The starting design is a 75-residue minibinder that lays two helices across a largely β-stranded surface of a cohesin domain-containing protein from Mycosphaerellales. All structures and outcomes here are computed predictions for the interface, not measurements.

Target sequence: MRNAAVITSALSLLAASASARIIAIAAPRTVAAGSTVVLQIIAEDDIQANQDVAISFGLESGKAIPNSLGQLLTSKFLGPDMSNIADNFTAHVEIPASMPKGKAALTAFLFSLDGAAYEPNTETFELITTVGKFTSSEYVRSG

Starting design: SSLSPADRRRMKRRLREMRRMLQRRYARLEAEIAEAAARGSDPELISQMRGFAEALAESIDAAERMLEQLDEEEQ

Computed backbone of the complex, before any changes:
Amino acid sequence: MRNAAVITSALSLLAASASARIIAIAAPRTVAAGSTVVLQIIAEDDIQANQDVAISFGLESGKAIPNSLGQLLTSKFLGPDMSNIADNFTAHVEIPASMPKGKAALTAFLFSLDGAAYEPNTETFELITTVGKFTSSEYVRSG
Amino acid sequence: SSLSPADRRRMKRRLREMRRMLQRRYARLEAEIAEAAARGSDPELISQMRGFAEALAESIDAAERMLEQLDEEEQ
């Protein structure tokens, strides 16, 4: 005799387990001006569901300025296909050819709906990279 | 998989709220850009402010796209 209760429990568990949150970004330690580079978007399991809407990336010579993105590099639509994914994923961005060599702040601006109440939220992730002659294989992480 | 009808309605309501919030923030930022330009502020600062305005506009568009996808899933 088949146990319908066992099947129901398994389906309920699968539905409840798909939750993750974006917690950081990563970029090459050095990036070449005029090149396309791959950014990492780092996600981790979370007990509450999130609905990420979009993430935008900006680059600014020197230090990050509060409430600024500098030059917009790209925006990536996330929802609903890219929300609650517990795997890292990527964004490709072009570093402006005119970007001055030296330290630059890479900032991400995340819009999401948090938790069961779908509370509107924004988050900022920042890291310092160096604009130079070539893109490094070594990455630096925000946070 | 698919949201419950109640969750879908709640998410759509919150997305409309987020879109309105972003639209108001976008309007304020455009006003600040205009004032900074009128004062003769540093062109680089104005350019940075415009970059953020572009990010807000893209986020408003993303909220609209997500609303459209939720409407399609109700079919």
């Amino acid at each position: 005799m088949r146990n319908a209760a066992v099947i129901t429990s398994a389906l309920s568990l699968l539905a409840a387990s798909a939750s993750a949150r974006i917690i950081a970004i990563a970029a090459p330690r050095t990036v070449a001006a005029g090149s396309t580079v791959v950014l990492q978007i780092i996600a981790e399991d979370d007990i509450q569901a999130n609905q990420d809407v979009a993430i935008s990336f900006g680059l600014e010579s020197g230090k990050a300025i509060p409430n600024s993105l500098g030059q917009l590099l790209t925006s990536k639509f996330l929802g609903p296909d890219m929300s609650n994914i517990a795997d890292n994923f990527t964004a490709h961005v072009e570093i402006p050819a005119s970007m001055p060599k030296g330290k630059a702040a890479l900032t991400a601006f995340l819009f999401s709906l948090d938790g069961a109440a779908y509370e509107p939220n924004t988050e900022t992730f920042e890291l310092i990279t160096t604009v130079g002659k070539f893109t490094s294989s070594e990455y630096v992480r925000s946070g | 998989s698919s949201l419950s009808p109640a969750d879908r309605r709640r998410m759509k309501r919150r997305l409309r709220e987020m879109r309105r919030m972003l639209q108001r923030r976008y309007a304020r930022l455009e006003a600040e850009i205009a004032e900074a330009a009128a004062r003769g502020s540093d062109p680089e600062l104005i350019s940075q402010m415009r970059g953020f305005a572009e990010a807000l506009a893209e986020s408003i568009d993303a909220a609209e796209r997500m609303l459209e996808q939720l409407d399609e899933e109700e079919q």

From helix 1, M11, L15 and M18 cover a patch that includes target V53, L113 and Y118, while R14 hydrogen-bonds to the backbone of target A117 and Y118. Helix 2 runs past target F109, F111 and F77. Each mutant is compared with the parent sequence, the best design up to that point.

The first mutant is Q48→R/S59→V, in helix 2, where Q48 hydrogen-bonds to target E60 and S59 lies against target F111. The modelled interface improves, and both mutations are kept. R48 rests on target G70 without that hydrogen bond, and V59 reaches target A54 as well as F111. Valine plausibly suits these nonpolar neighbours better than serine, though neither mutation is tested alone.

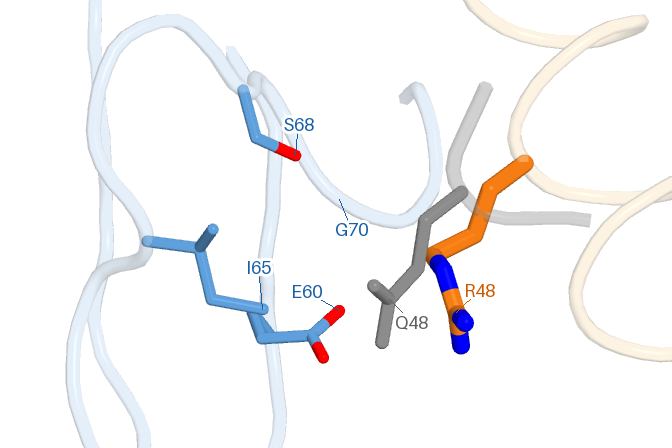
Q48→R near target E60, I65 and G70, with the old side chain gray, the new one orange and target residues blue. Dashes in these pictures mark polar contacts in a single prediction; the text follows the consensus of the predictions, so the two can differ.

D7→Q/R10→P/V59→T/A62→Q alters residues that touch target Y118 (D7, R10), F111 (V59) and F77 (A62). Predicted affinity falls sharply, and no reliable binding pose emerges. Proline may disturb helix 1, and helix 2 gains polar groups against aromatic rings, but these effects cannot be separated.

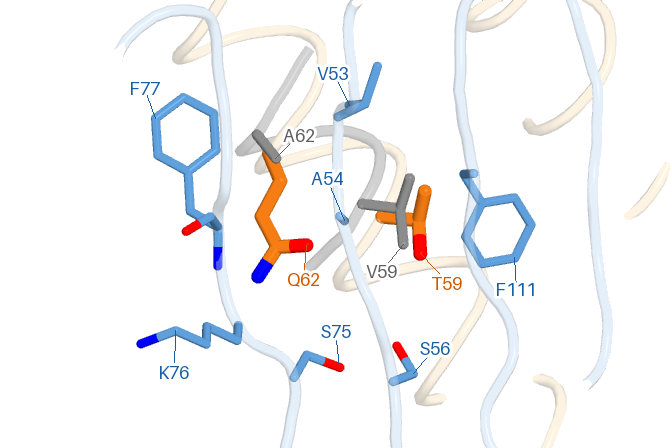
A62→Q and V59→T with target V53, A54, F77 and F111.

In M18→V/E58→S, the methionine spans target V53, S112, L113 and P120, and the glutamate hydrogen-bonds to target S75. The result is a large predicted loss, with the binder's placement uncertain. Valine may be too short to fill the methionine's space, though E58→S could contribute.

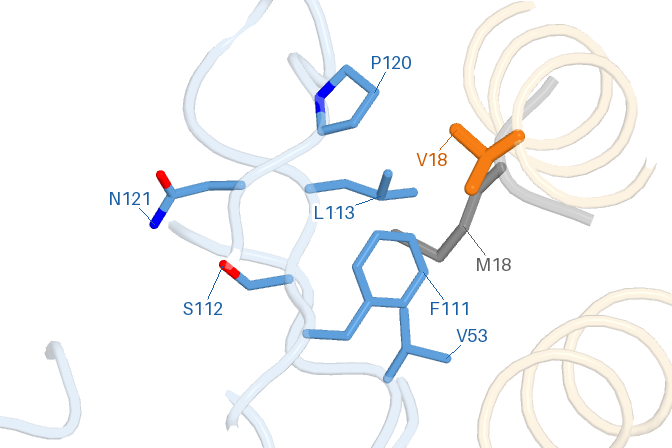
M18→V among target V53, S112, L113 and P120.

V59→L lengthens the side chain sitting on target A54 and F111. This is expected to reduce affinity greatly. L59 keeps F111 but loses A54, and across the binder R14 loses its hydrogen bond to the target Y118 backbone. Leucine probably takes too much room and shifts the helices.

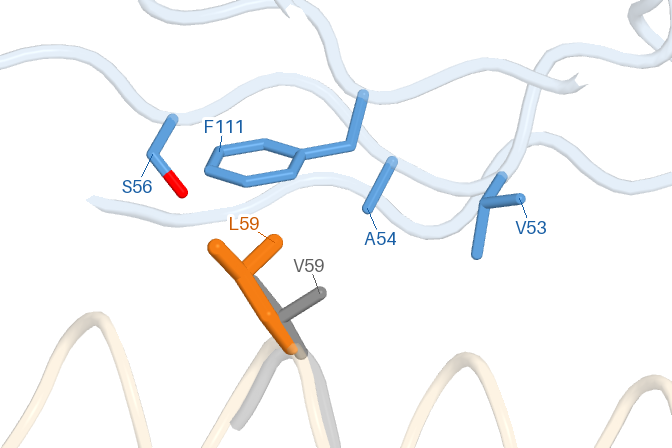
V59→L beside target A54 and F111.

F52→W/E58→S/A63→V/Q69→L changes residues contacting target F109 (F52) and S75 (E58), plus two that only graze the target. The set is predicted to be tolerated, without benefit, so the parent sequence stays. W52 adds target L69 and F111, and binder L69 meets target F77, but the S75 hydrogen bond and some packing elsewhere disappear. That E58→S passes here points to M18→V as the likelier cause of the earlier loss.

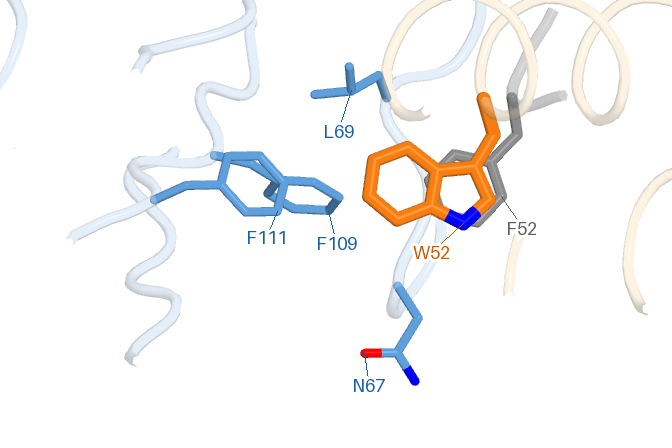
F52→W with target L69, F109 and F111.

M11→E replaces the helix 1 residue nestled against target Q51, L113 and Y118. The modelled interface deteriorates severely, leaving no dependable pose. The likely cost is burying a carboxylate, which prefers water, against leucine and tyrosine.

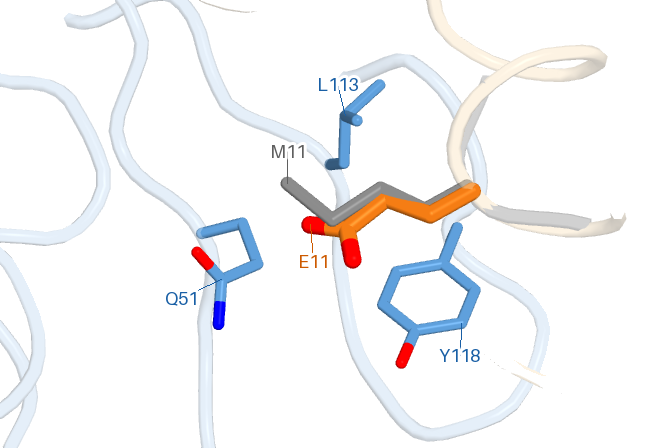
M11→E, overlaid on the parent sequence's pose, with target Q51, L113 and Y118.

G51→S adds a side chain where helix 2 only brushes target L72. Predicted affinity rises markedly, and the mutation joins the parent sequence. S51 packs against target Q71, and nearby R48 now reaches target I65. Serine may fill a small gap while steadying the helix more than flexible glycine does.

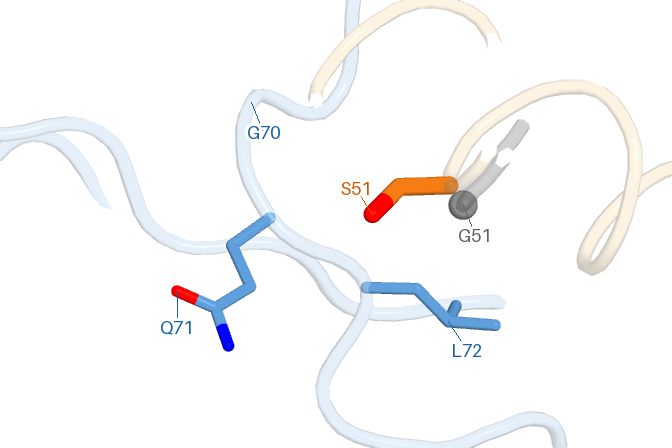
G51→S next to target G70, Q71 and L72.

R14→D/R65→L replaces two arginines: R14 bonds to the backbone of target A117 and Y118 and forms a salt bridge with target E119, while R65 lies on target F77. The pair is predicted to be highly damaging, and the pose becomes uncertain. Aspartate cannot donate those hydrogen bonds and should repel E119, although R65→L may share the blame.

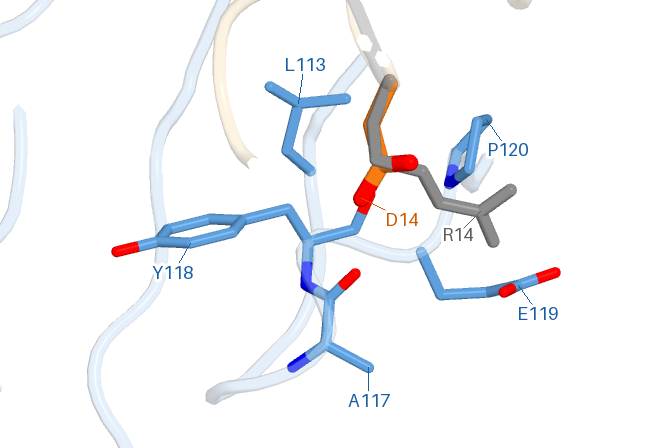
R14→D, overlaid on the parent sequence's pose, near target A117, Y118 and E119.

Both residues changed in A62→I/R65→A rest on target F77. A large predicted loss follows. I62 touches target V53 and A54 as well as F77, while A65 has no stable contact. The added contacts may reflect crowding, and losing the arginine's cover of F77 may also matter.

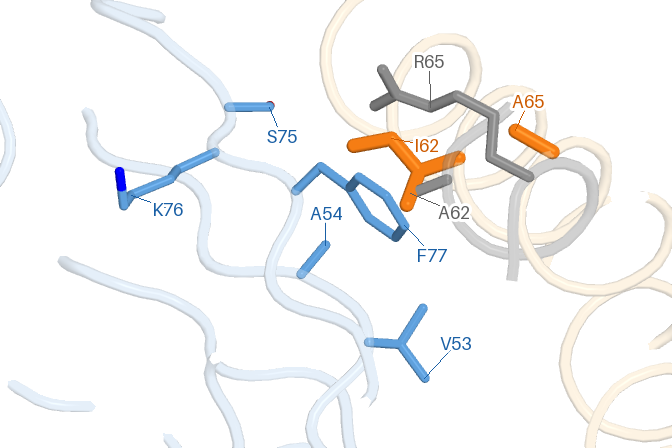
A62→I and R65→A with target V53, A54 and F77.

A62→V changes only the alanine against target F77. Predicted affinity drops steeply, and the binder finds no convincing pose. Even valine seems too bulky where the helix passes this ring, which would also fit the results for the mutants carrying glutamine or isoleucine here.

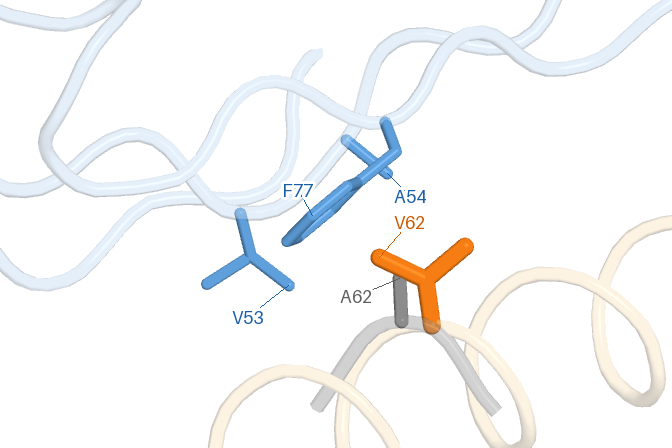
A62→V facing target V53, A54 and F77.

In M11→F/R65→N, the original residues contact target Q51 and Y118 (M11) and F77 (R65). The modelled interface deteriorates badly, with no trustworthy pose. A rigid ring may not fit where methionine bends, or asparagine may be too short to cover F77.

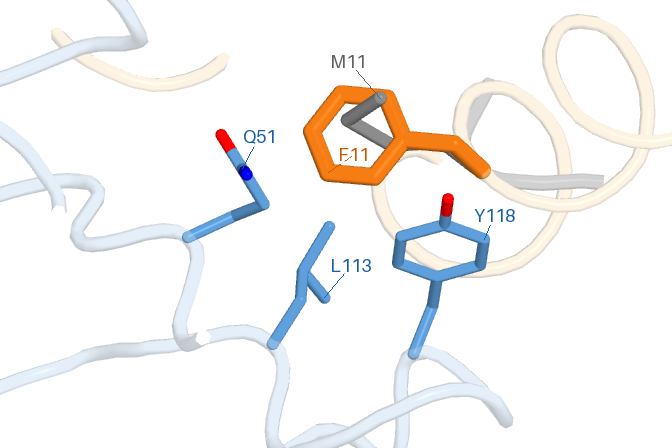
M11→F, overlaid on the parent sequence's pose, with target Q51, L113 and Y118.

R10→L/L22→Q/Y26→H/A55→V involves R10 on target Y118, L22 on target F111, A55 on target L72, and Y26, which has no lasting contact. The combination is predicted to be advantageous, and all four mutations carry forward. V55 adds target S56, L69 and F111, and L10 adds target A117, whereas Q22 only skims F111 and H26 stays clear. Fuller hydrophobic packing at 55 is a plausible reason, but it is not isolated.

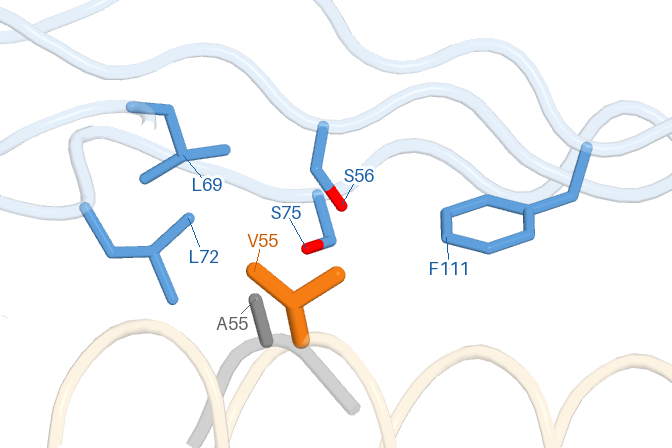
A55→V among target S56, L69, L72 and F111.

R14→W/E17→L/E54→W/Q69→F swaps polar residues for hydrophobic ones. R14 bonds to target A117 and E119, E17 lies on target P120 near the like-charged E119, E54 touches target L72, and Q69 grazes target F77. The mutant is expected to reduce affinity drastically and has no well-defined pose. Losing the arginine's salt bridge is one candidate cause, and the added bulk is another.

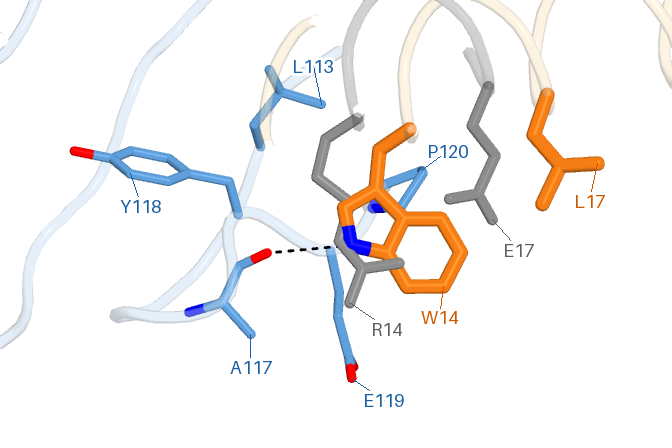
R14→W and E17→L near target A117, Y118, E119 and P120.

M11→L/A62→G revisits the residues against target Q51 and Y118 (M11) and F77 (A62). Predicted affinity is essentially unchanged, and the parent sequence is retained. L11 keeps the methionine's contacts, while G62 makes only light contact with target V53 and F77. Position 11 apparently accepts another aliphatic chain, and position 62 copes better with shrinking than with growing.

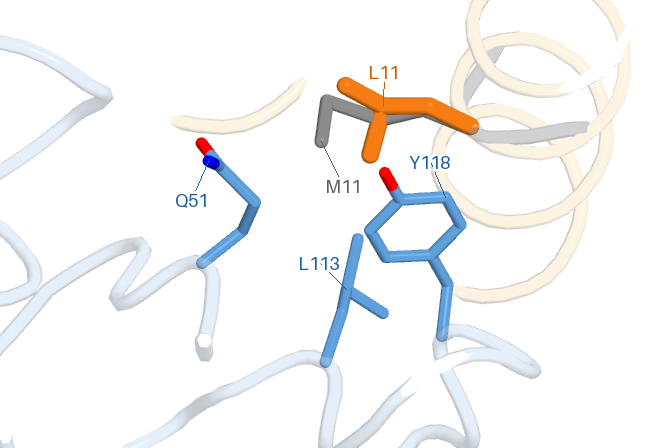
M11→L with target Q51, L113 and Y118.

M11→Q/R14→Y/E17→I/A62→L changes three helix 1 residues along target Y118, E119 and P120, plus the alanine on target F77. The predicted loss is severe, and the pose is unresolved. Polarity at 11, a missing charge at 14 and bulk at 62 each echo earlier losses, so none can be singled out.

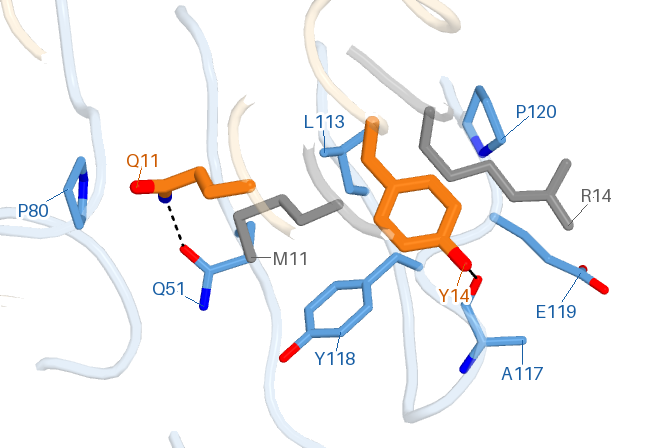
R14→Y and M11→Q near target Q51, A117, Y118 and E119.

A37→E alters a helix 1 residue with no sustained target contact. It is predicted to be tolerated, with no gain, and is not adopted. The glutamate also stays away from the target, which probably explains its neutrality.

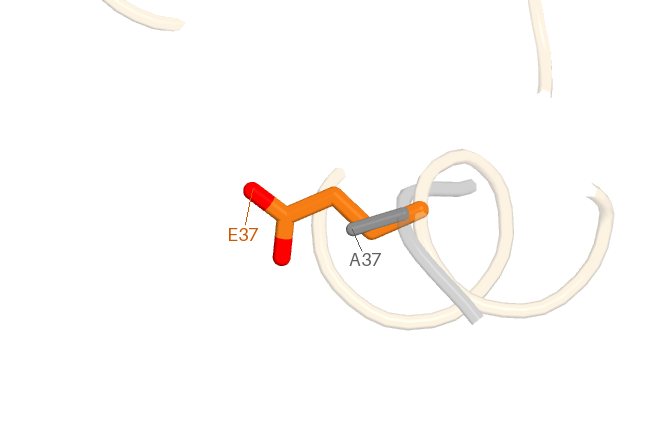
A37→E, with no target residue close enough to draw.

In D7→V/M21→R, the aspartate just touches target Y118 and the methionine sits on target P120. Predicted affinity falls. V7 packs against Y118 and R21 still meets P120, but M18 loses target L113 and S51 loses target L72. Arginine may be a poorer partner for the nonpolar proline, though the contacts do not settle the cause.

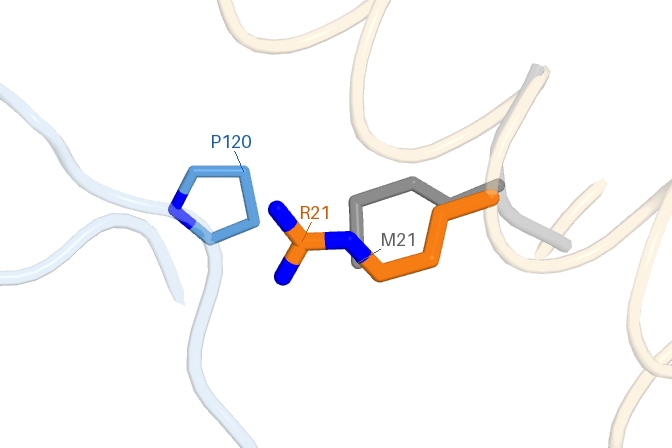
M21→R beside target P120.

D7→Q removes the charge from that residue at the edge of target Y118. The modelled interface holds level, and the parent sequence stands. Q7 is just as peripheral, which suggests that this mutation was not behind the loss in the earlier mutant containing it.

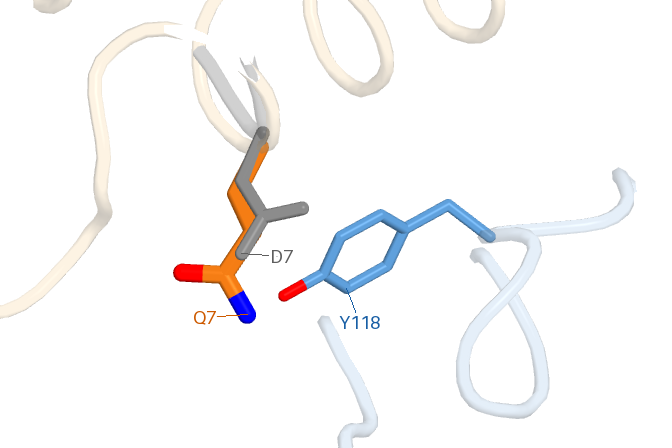
D7→Q beside target Y118.

The best design is therefore R10→L/L22→Q/Y26→H/Q48→R/G51→S/A55→V/S59→V, a large predicted gain over the start, with a confidently modelled interface. In it, R48 forms a salt bridge with target E60, and S51 hydrogen-bonds to the backbone of target L72.

Final design: SSLSPADRRLMKRRLREMRRMQQRRHARLEAEIAEAAARGSDPELISRMRSFAEVLAEVIDAAERMLEQLDEEEQ

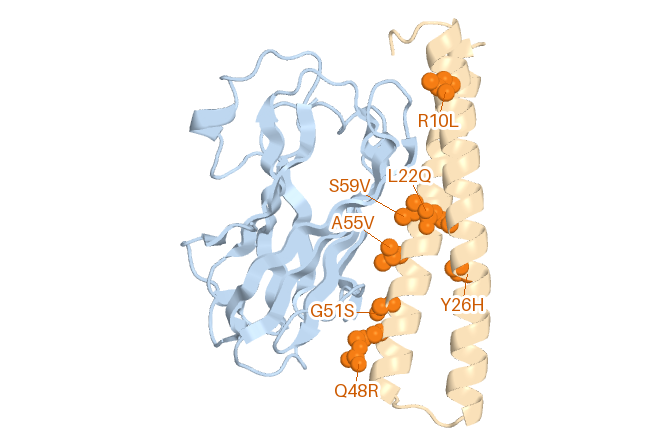
The whole final complex, with the target pale blue, the binder pale orange and side chains that differ from the start as orange spheres.

Against this target, the predictions favor closely fitted hydrophobic packing with a few polar anchors. On helix 1, that means methionine or leucine at 11 against target Y118, methionine at 18 reaching target V53, L113 and P120, and arginine at 14 for target A117 and E119. On helix 2, they favor serine at 51 beside target Q71 and L72, valines at 55 and 59 over target F111, and alanine or glycine at 62, with R65 alongside on target F77. The evidence for 14, 18, 55 and 65 comes only from combined mutations.

The predictions argue most directly against a negative charge at 11, leucine at 59 and anything larger than alanine at 62. Extra hydrophobic bulk is no general route to higher predicted affinity here, and the single changes at peripheral positions 7 and 37 make little difference.